# Comparing minibinder variants against a GH16 domain-containing protein

The target is a GH16 domain-containing protein, or possibly one domain of it: MKKAILLTSALVFSFIACTEKEVPCQEKTWYADMDGDGLGDPNNTYQGCSAPTGYVENSDDDDDKGNQSIIPENGYSTPESYDNRTLIWSDEFSGDQLDETFWNYELGNNGGWGNNELQNYQRGNTEVKDGYLIITAKRENGSYTSSRLTTEGKFDFKYGRVDIRAALPRSQGVWPALWMLGANFKQVGWPMCGEIDIMELIGGSGDGRDNTVHGTVHWDNFGSYANYGGSFTKNSGRFNGEFHVFSIEWNENEIIWYVDDQQFHVIDTTPSGLAEFQENFFFIFNIAVGGNWPGDPDGSTILPQYMIVDYVRVFQ

The starting minibinder has 66 residues: MLRDDFEVETKDGKLIRFIREQNDDGEVRYFMYPDALDPDAEPEELDKETIKELQRKDMPELADLD

A model of the two together, with the target as the first chain:
Amino acid sequence: MKKAILLTSALVFSFIACTEKEVPCQEKTWYADMDGDGLGDPNNTYQGCSAPTGYVENSDDDDDKGNQSIIPENGYSTPESYDNRTLIWSDEFSGDQLDETFWNYELGNNGGWGNNELQNYQRGNTEVKDGYLIITAKRENGSYTSSRLTTEGKFDFKYGRVDIRAALPRSQGVWPALWMLGANFKQVGWPMCGEIDIMELIGGSGDGRDNTVHGTVHWDNFGSYANYGGSFTKNSGRFNGEFHVFSIEWNENEIIWYVDDQQFHVIDTTPSGLAEFQENFFFIFNIAVGGNWPGDPDGSTILPQYMIVDYVRVFQ
Amino acid sequence: MLRDDFEVETKDGKLIRFIREQNDDGEVRYFMYPDALDPDAEPEELDKETIKELQRKDMPELADLD
Repeated sequence: MKKAILLTSALVFSFIACTEKEVPCQEKTWYADMDGDGLGDPNNTYQGCSAPTGYVENSDDDDDKGNQSIIPENGYSTPESYDNRTLIWSDEFSGDQLDETFWNYELGNNGGWGNNELQNYQRGNTEVKDGYLIITAKRENGSYTSSRLTTEGKFDFKYGRVDIRAALPRSQGVWPALWMLGANFKQVGWPMCGEIDIMELIGGSGDGRDNTVHGTVHWDNFGSYANYGGSFTKNSGRFNGEFHVFSIEWNENEIIWYVDDQQFHVIDTTPSGLAEFQENFFFIFNIAVGGNWPGDPDGSTILPQYMIVDYVRVFQ
Repeated sequence: MLRDDFEVETKDGKLIRFIREQNDDGEVRYFMYPDALDPDAEPEELDKETIKELQRKDMPELADLD
């Protein structure tokens, strides 16, 4: 039953009602966006009425423009300060490498991380450049590689407002996450340590996938595993191609989730069964590839895919 | 459309799933899967009074679905 850690509970009930269909369409040429920068490859085309995942309407990606253009130009931002809060920690990713005084690399496949995940996590899939953290999921020598970064043993906190500005990947089989585990993880194990998922998304086209983000807690409810999650589905468009801010407000009474300052989920943490959420937590940032929830990459999957983090800020 | 899912593992290894949906008109419906791990399980629609009774007796955490 430990495999139920992965939001298999995130049933997308609204899937059927949101589908737009049966309109006669005009076929057009779509171009693969191999590096997620919004520019299509003129040599990798698809004919159809709508863009498949990883395809765009323009054919503007050539060697002179493409490889350096993965950073979105647009997106939501939150303030650098709040009148009633103090910034207690942040990483603006301002240097030329990951700050290992705060961050650890977690490496390997670890038997699929309890979810039948396919990726091998390695250092080489992390870059800090131009004020951004860039995590790359890619195919490499016949297998999948990515990165998983934690602040375990180096930075943890209890309560506050967390703002994480990130641009997400979109392809089938990727599973980006911005999340936290209880700092006592090594002593008590999961789910006794508690888990706070600030943002998860499963890549791929369709409702409940690249247009939907999830926020969840997992805990030990008096000896039984429990989770409680909510989701936000955009009315139109997808989460890729621009920055969003994923936030929580967390105190002794509740955790509230936001995307771009729009609340989408809340839990009352005062019941004694939720005592895990009255303890310190550390960050984990990763892109998983494959797994029980997203499913594996398939013929629609475009790699490499990126999660680009502009900042993480913790206010109290 | 807002949706919240609450899952809890039972002693016999099943995963009960409770679902709260709120449509654009503000109408709320509740559903339960007796075992979310069973692909053949069918949901049961619950009324709010049933949710509150379960909360009182066995699952005080269901208050978060309210």

All structures and effects on binding described here are computed predictions, not measurements.

## 1. F31->V

Binder F31 sits in the third strand and has no consistent contact with the target. The predicted effect of F31->V is that binding gets weaker, so the starting design remains the template.

The variant cannot be placed reliably on the target. Contacts don't explain this, though the large ring may support the binder's own fold in a way valine cannot.

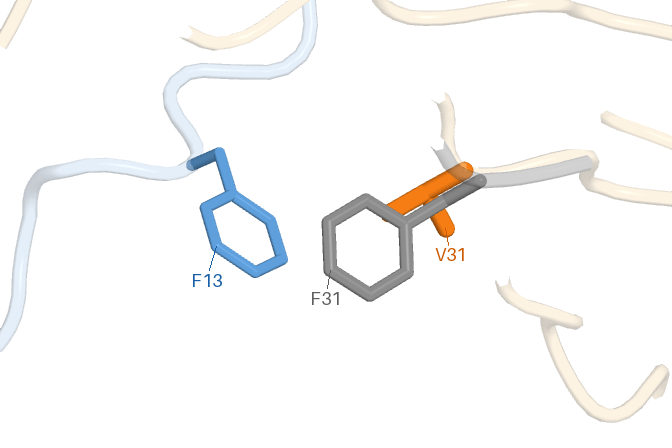
F31->V near target F13, with the variant overlaid on the template's pose, the old side chain gray, the new one orange and target residues blue. The close-ups each come from a single predicted structure, whose polar contacts are dashed; the description keeps to bonds found in a majority of the models.

## 2. D4->K/D5->S

In the binder's first strand, D4 lies against target Y228 and H265 and hydrogen-bonds to the latter, while D5 pairs backbone to backbone with target G229. The D4->K/D5->S change increases the binder's predicted affinity, and this variant becomes the template.

The pose shifts, leaving K4 against Y228 and S5 still paired with G229. Lysine's long hydrocarbon stem may suit the tyrosine ring better than a short carboxylate does, but neither mutation is tested alone.

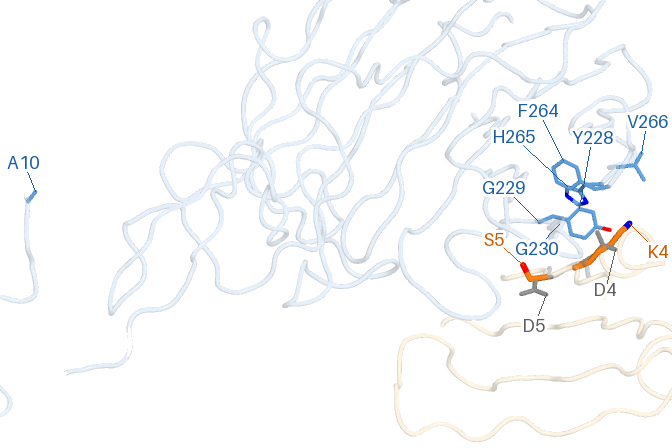
D4->K/D5->S with nearby target residues, including Y228, G229 and H265.

## 3. S5->D/F6->L

Binder S5 makes the backbone bond to target G229, and its neighbor F6 rests against target W219 and Y228. According to the prediction, S5->D/F6->L makes the binder about as good at holding the target as before. The template is unchanged.

D5 keeps the backbone bond, L6 touches only Y228, and binder D64 picks up target I267. Both mutations could be harmless, or their effects could cancel.

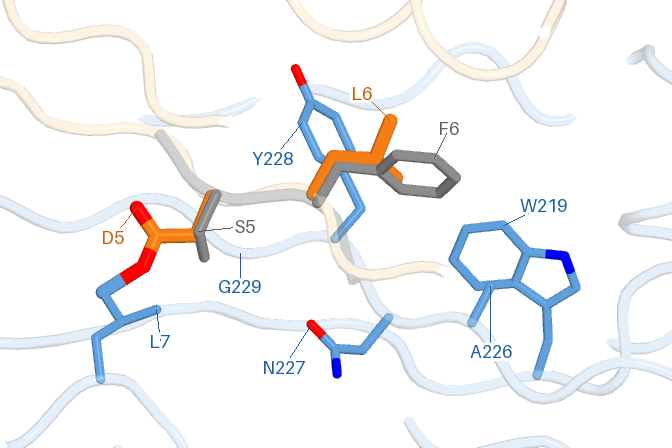
S5->D/F6->L with target residues including W219, Y228 and G229.

## 4. L54->K

L54 belongs to the binder's helix and makes no lasting contact with the target. For binding, L54->K is predicted to be beneficial, and it joins the template.

K54 has no stable target partner either, so direct contacts don't account for the gain. Lysine may suit a solvent-facing helix position, or help by reducing the binder's net negative charge.

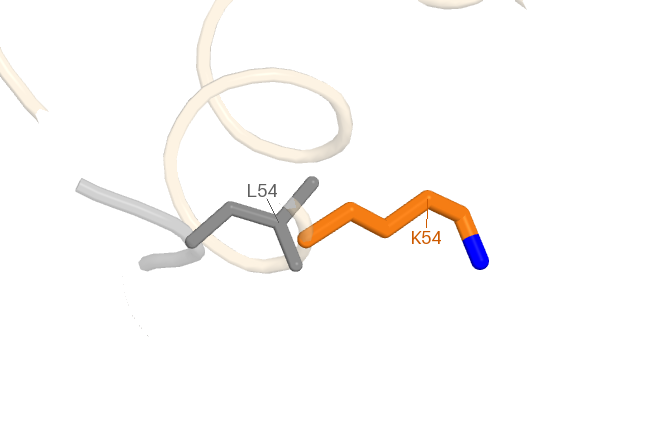
L54->K, with no target residue near enough to be drawn.

## 5. D24->H

Binder D24 lies in a loop, without a regular partner on the target. Here's the takeaway for D24->H: predicted binding deteriorates sharply. The template keeps D24.

H24 doesn't engage the target either, which leaves the cause unclear. Aspartate often stabilizes turns by hydrogen-bonding to nearby backbone, and histidine may be a poor substitute in that role.

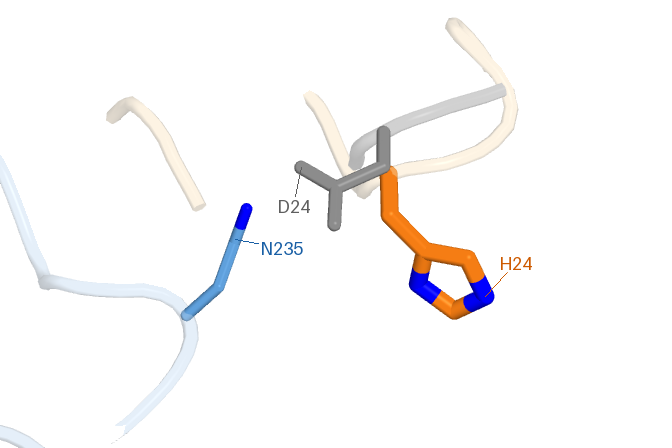
D24->H near target N235.

## 6. M1->N/L2->H

At the binder's N-terminus, M1 grazes target S231 and T233, and L2, in the first strand, just reaches S231. The expected effect of M1->N/L2->H is that binding gets weaker, so neither mutation is kept.

The pose changes, and both new residues instead brush target N116. Losing two hydrophobic side chains may unsettle this end of the strand, although their separate roles are unknown.

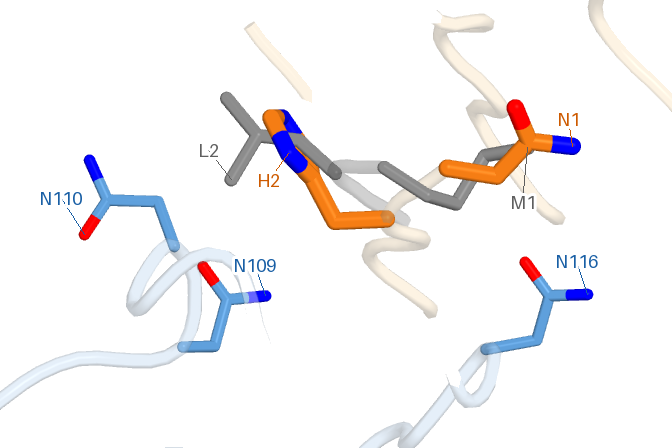
M1->N/L2->H near target N109, N110 and N116, with the template overlaid on the new pose.

## 7. F6->L

This variant changes only binder F6, the first-strand ring that contacts target W219 and Y228. F6->L increases the binder's computed affinity and is carried forward.

L6 retains Y228 but gives up W219, while binder L2 gains contact with target F264. The smaller side chain may let the strand settle more comfortably. In hindsight, S5->D may have masked this benefit in variant 3, though that template lacked K54.

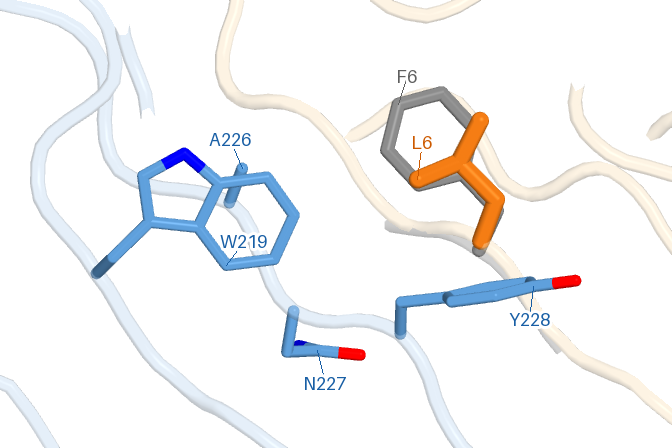
F6->L with target W219, A226, N227 and Y228.

## 8. E9->W

Farther along the first strand, binder E9 lies against target Y225, pairs with its backbone and makes a backbone hydrogen bond to target S224. According to the prediction, E9->W makes the binder worse at holding the target, so E9 stays.

W9 preserves the Y225 interactions but loses the S224 bond, and binder K4 gains contact with target H265. The bulky indole may disturb the strand's alignment without offering enough in return.

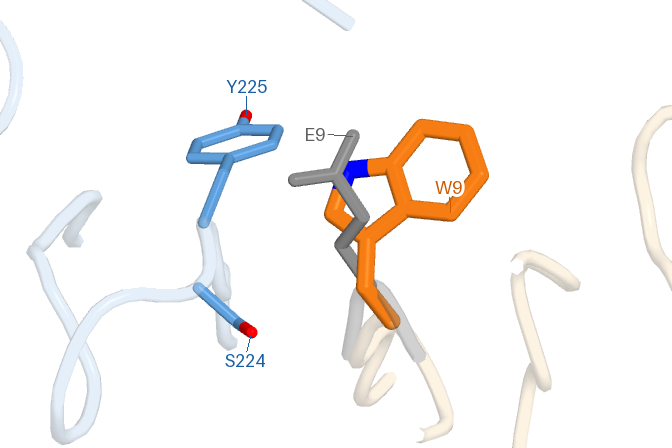
E9->W beside target S224 and Y225.

## 9. L2->Y/E7->H

In the binder's first strand, L2 touches target F264. E7 engages target N227 through backbone pairing, a further hydrogen bond and packing. For binding to the target, L2->Y/E7->H is predicted to be severely detrimental, and the template stands.

No dependable pose emerges, so there are no new contacts to interpret. Histidine may fail to replace glutamate at N227, tyrosine may crowd the start of the strand, or both.

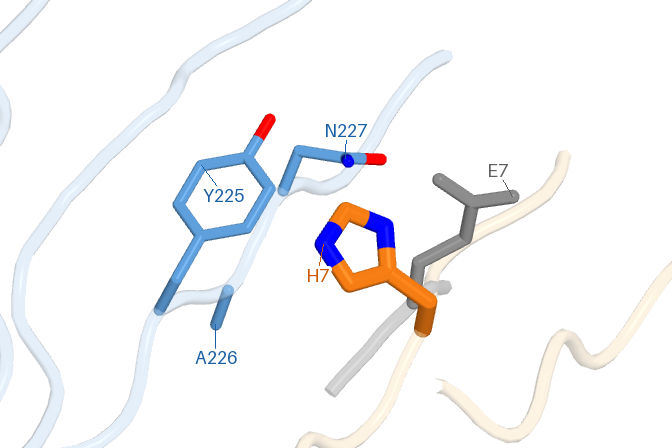
E7->H near target Y225, A226 and N227, with the variant overlaid on the template's pose.

## 10. D58->F/L62->F

Binder D58, in the helix, has no consistent target contact, while L62 in the following loop leans on target W219. The takeaway for D58->F/L62->F is that modelled binding improves. Both mutations enter the template.

F62 reaches target W219, Y228, I267 and L274, whereas F58 only skims target N221. Binder M59 also settles against W219 and N221, and binder E61 leaves target F222. Fuller coverage of this hydrophobic patch by F62 is a plausible explanation, but the gain belongs to the pair.

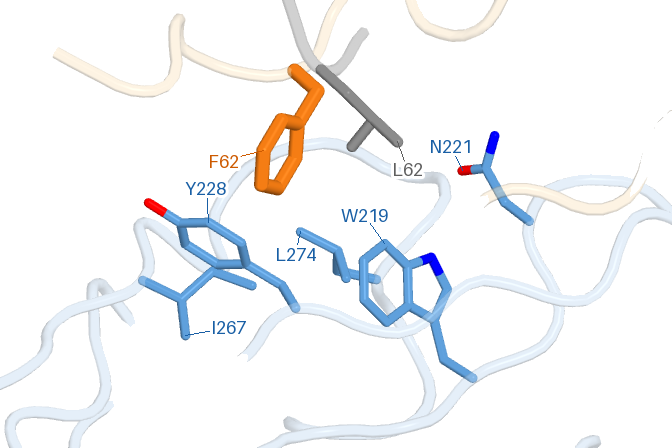
L62->F among target W219, N221, Y228, I267 and L274.

## 11. S5->E/E7->Y

Binder S5 and E7 pair with the backbones of target G229 and N227, respectively, and E7 adds packing and another hydrogen bond to N227. The predicted effect of S5->E/E7->Y is that binding gets much weaker. The variant is dropped.

Backbone pairing survives and Y7 still lies against N227, but the extra hydrogen bond disappears. Both variants replacing E7 fare very badly, which suggests that its carboxylate matters, although each carries a second mutation.

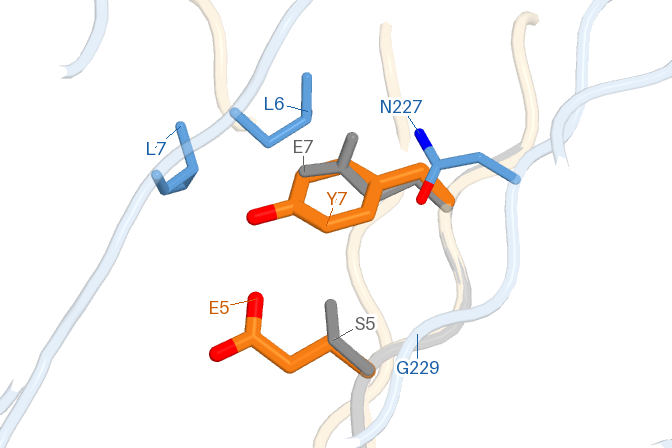
S5->E/E7->Y with target residues including N227 and G229.

## 12. L6->F

Binder L6, which rests on target Y228, returns to phenylalanine, now with F58 and F62 present. The L6->F change decreases the binder's predicted affinity, so leucine remains.

The pose shifts, and F6 meets target W219 instead of Y228. Some contacts form, including binder V8 with target A226, but binder K4, M59 and F62 lose target Y228, N221 and L274, respectively. Leucine thus comes out ahead in two backgrounds, perhaps because the larger ring forces a less favorable fit around Y228.

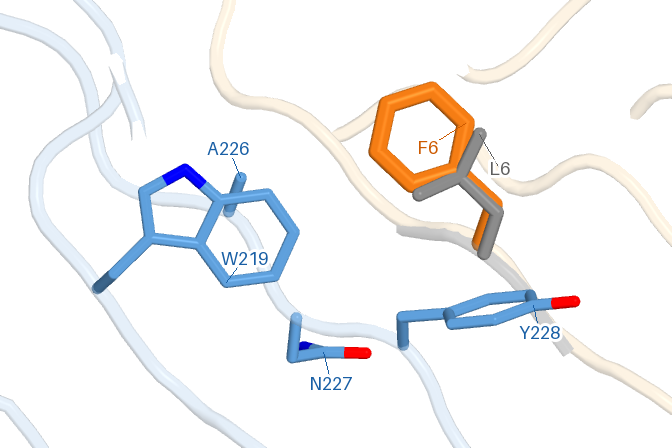
L6->F with target W219, A226, N227 and Y228.

## 13. E9->L/L15->V

Binder E9 and the second-strand residue L15 both sit against target Y225, with E9 also bonded to its backbone. According to the prediction, E9->L/L15->V makes the binder worse at holding the target. Neither mutation is retained.

L9 maintains the pairing and packing, but V15 no longer makes reliable contact. Valine is probably too short to reach the ring, though losing the glutamate could also contribute.

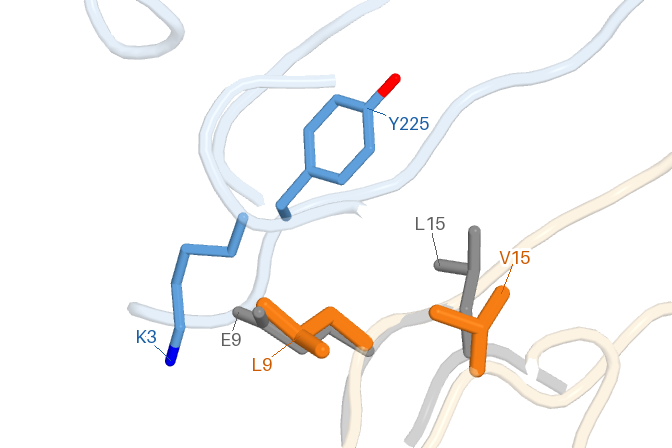
E9->L/L15->V with target Y225 and K3.

## 14. E61->I

In the binder's C-terminal loop, E61 makes only glancing contact with target F222, P271 and G273. For binding, E61->I is computed to be detrimental, and the template keeps glutamate.

I61 actually sits more closely against F222 and P271, so packing alone doesn't explain the result. This position may be partly exposed to water, where a charged side chain would be more at home.

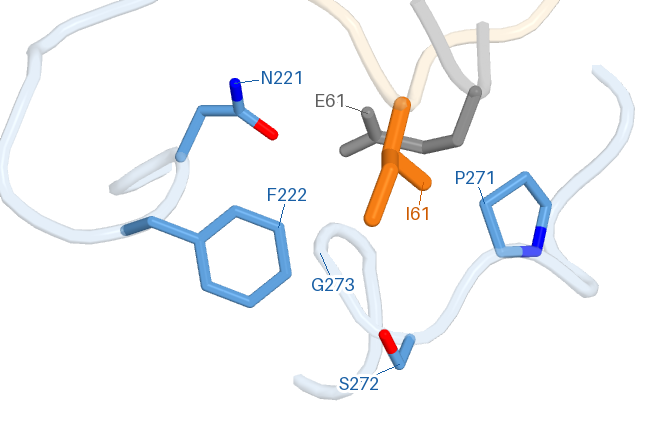
E61->I with target residues including F222, P271 and G273.

## 15. K4->Y/L6->D

Binder K4 and L6 project from the same face of the first strand onto target Y228. Here's the takeaway for K4->Y/L6->D: predicted binding deteriorates drastically, and the template is unchanged.

The variant has no trustworthy placement on the target. Burying aspartate beside an aromatic ring would cost it favorable contact with water, and tyrosine may be too bulky at position 4. Either could be responsible.

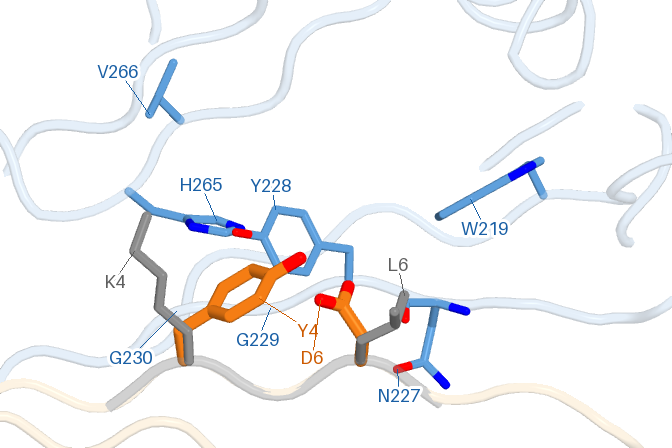
K4->Y/L6->D near target W219, Y228 and H265, with the variant overlaid on the template's pose.

## 16. S5->D/D64->G

Binder S5 pairs with target G229, while D64 in the C-terminal loop has no persistent target contact in this template. The expected effect of S5->D/D64->G is that binding gets stronger, and this variant becomes the template.

D5 keeps the pairing, and the G64 backbone hydrogen-bonds to target Y228. Meanwhile, binder M1 loses its backbone bond to target T233, and binder F62 releases target W219 and L274. Glycine's flexibility may help the loop approach Y228, but its effect isn't separated from that of D5.

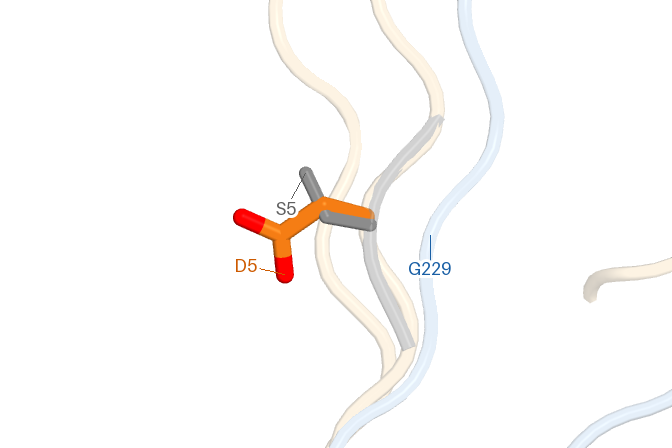
S5->D beside target G229.

## 17. K4->R

Binder K4 now lies along target Y228 and hydrogen-bonds to target H265. The K4->R change decreases the binder's modelled affinity, so lysine stays.

R4 touches both residues but lacks the hydrogen bond. Binder M1 regains its pairing with target T233, and binder L2 meets target F232 and F264, yet these additions don't compensate. Since the charge is unchanged, lysine's slimmer shape and bonding geometry probably make the difference.

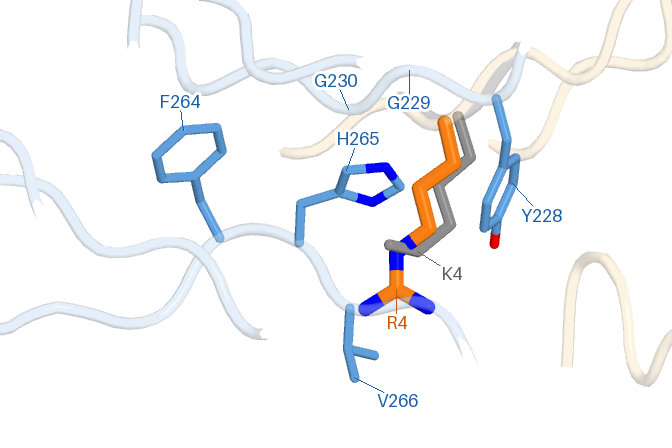
K4->R with target residues including Y228, F264 and H265.

## The final design and what the target favors

Variant 16 is the best overall, with far better predicted binding than the start. It carries D4->K/F6->L/L54->K/D58->F/L62->F/D64->G, and position 5 is back to aspartate.

Its sequence is: MLRKDLEVETKDGKLIRFIREQNDDGEVRYFMYPDALDPDAEPEELDKETIKEKQRKFMPEFAGLD

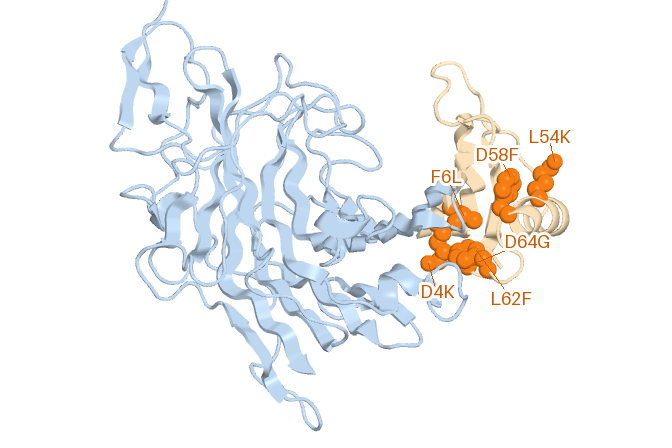
The whole final complex, with the target pale blue, the binder pale orange and side chains that differ from the start shown as orange spheres.

The predictions favor a binder that pairs a strand with the target's, joining the backbones of binder R3, D5, E7 and E9 to target S231, G229, N227 and Y225, respectively. Along that strand, they prefer lysine at position 4 for target Y228 and H265, leucine at 6 for Y228, and glutamate at 9 and probably at 7. Binder position 15 appears to need leucine's reach to meet Y225.

The binder's C-terminal region supplies the rest of the interface. In the favored arrangement, M59 covers target W219 and N221, an aromatic F62 meets target Y228 and I267, and a charged E61 lies beside target P271. The backbones of binder F58 and G64 hydrogen-bond to N221 and Y228. Among binder positions without steady target contact, the predictions favor D24, F31 and K54.

They disfavor extra bulk at binder positions 4, 6 and 9 and isoleucine at 61. On the less certain evidence of paired mutations, they also disfavor replacing E7, putting a charge at 6, shortening L15 or making the first two residues polar. Added contact alone is a poor guide, since several variants gain packing and still lose predicted affinity.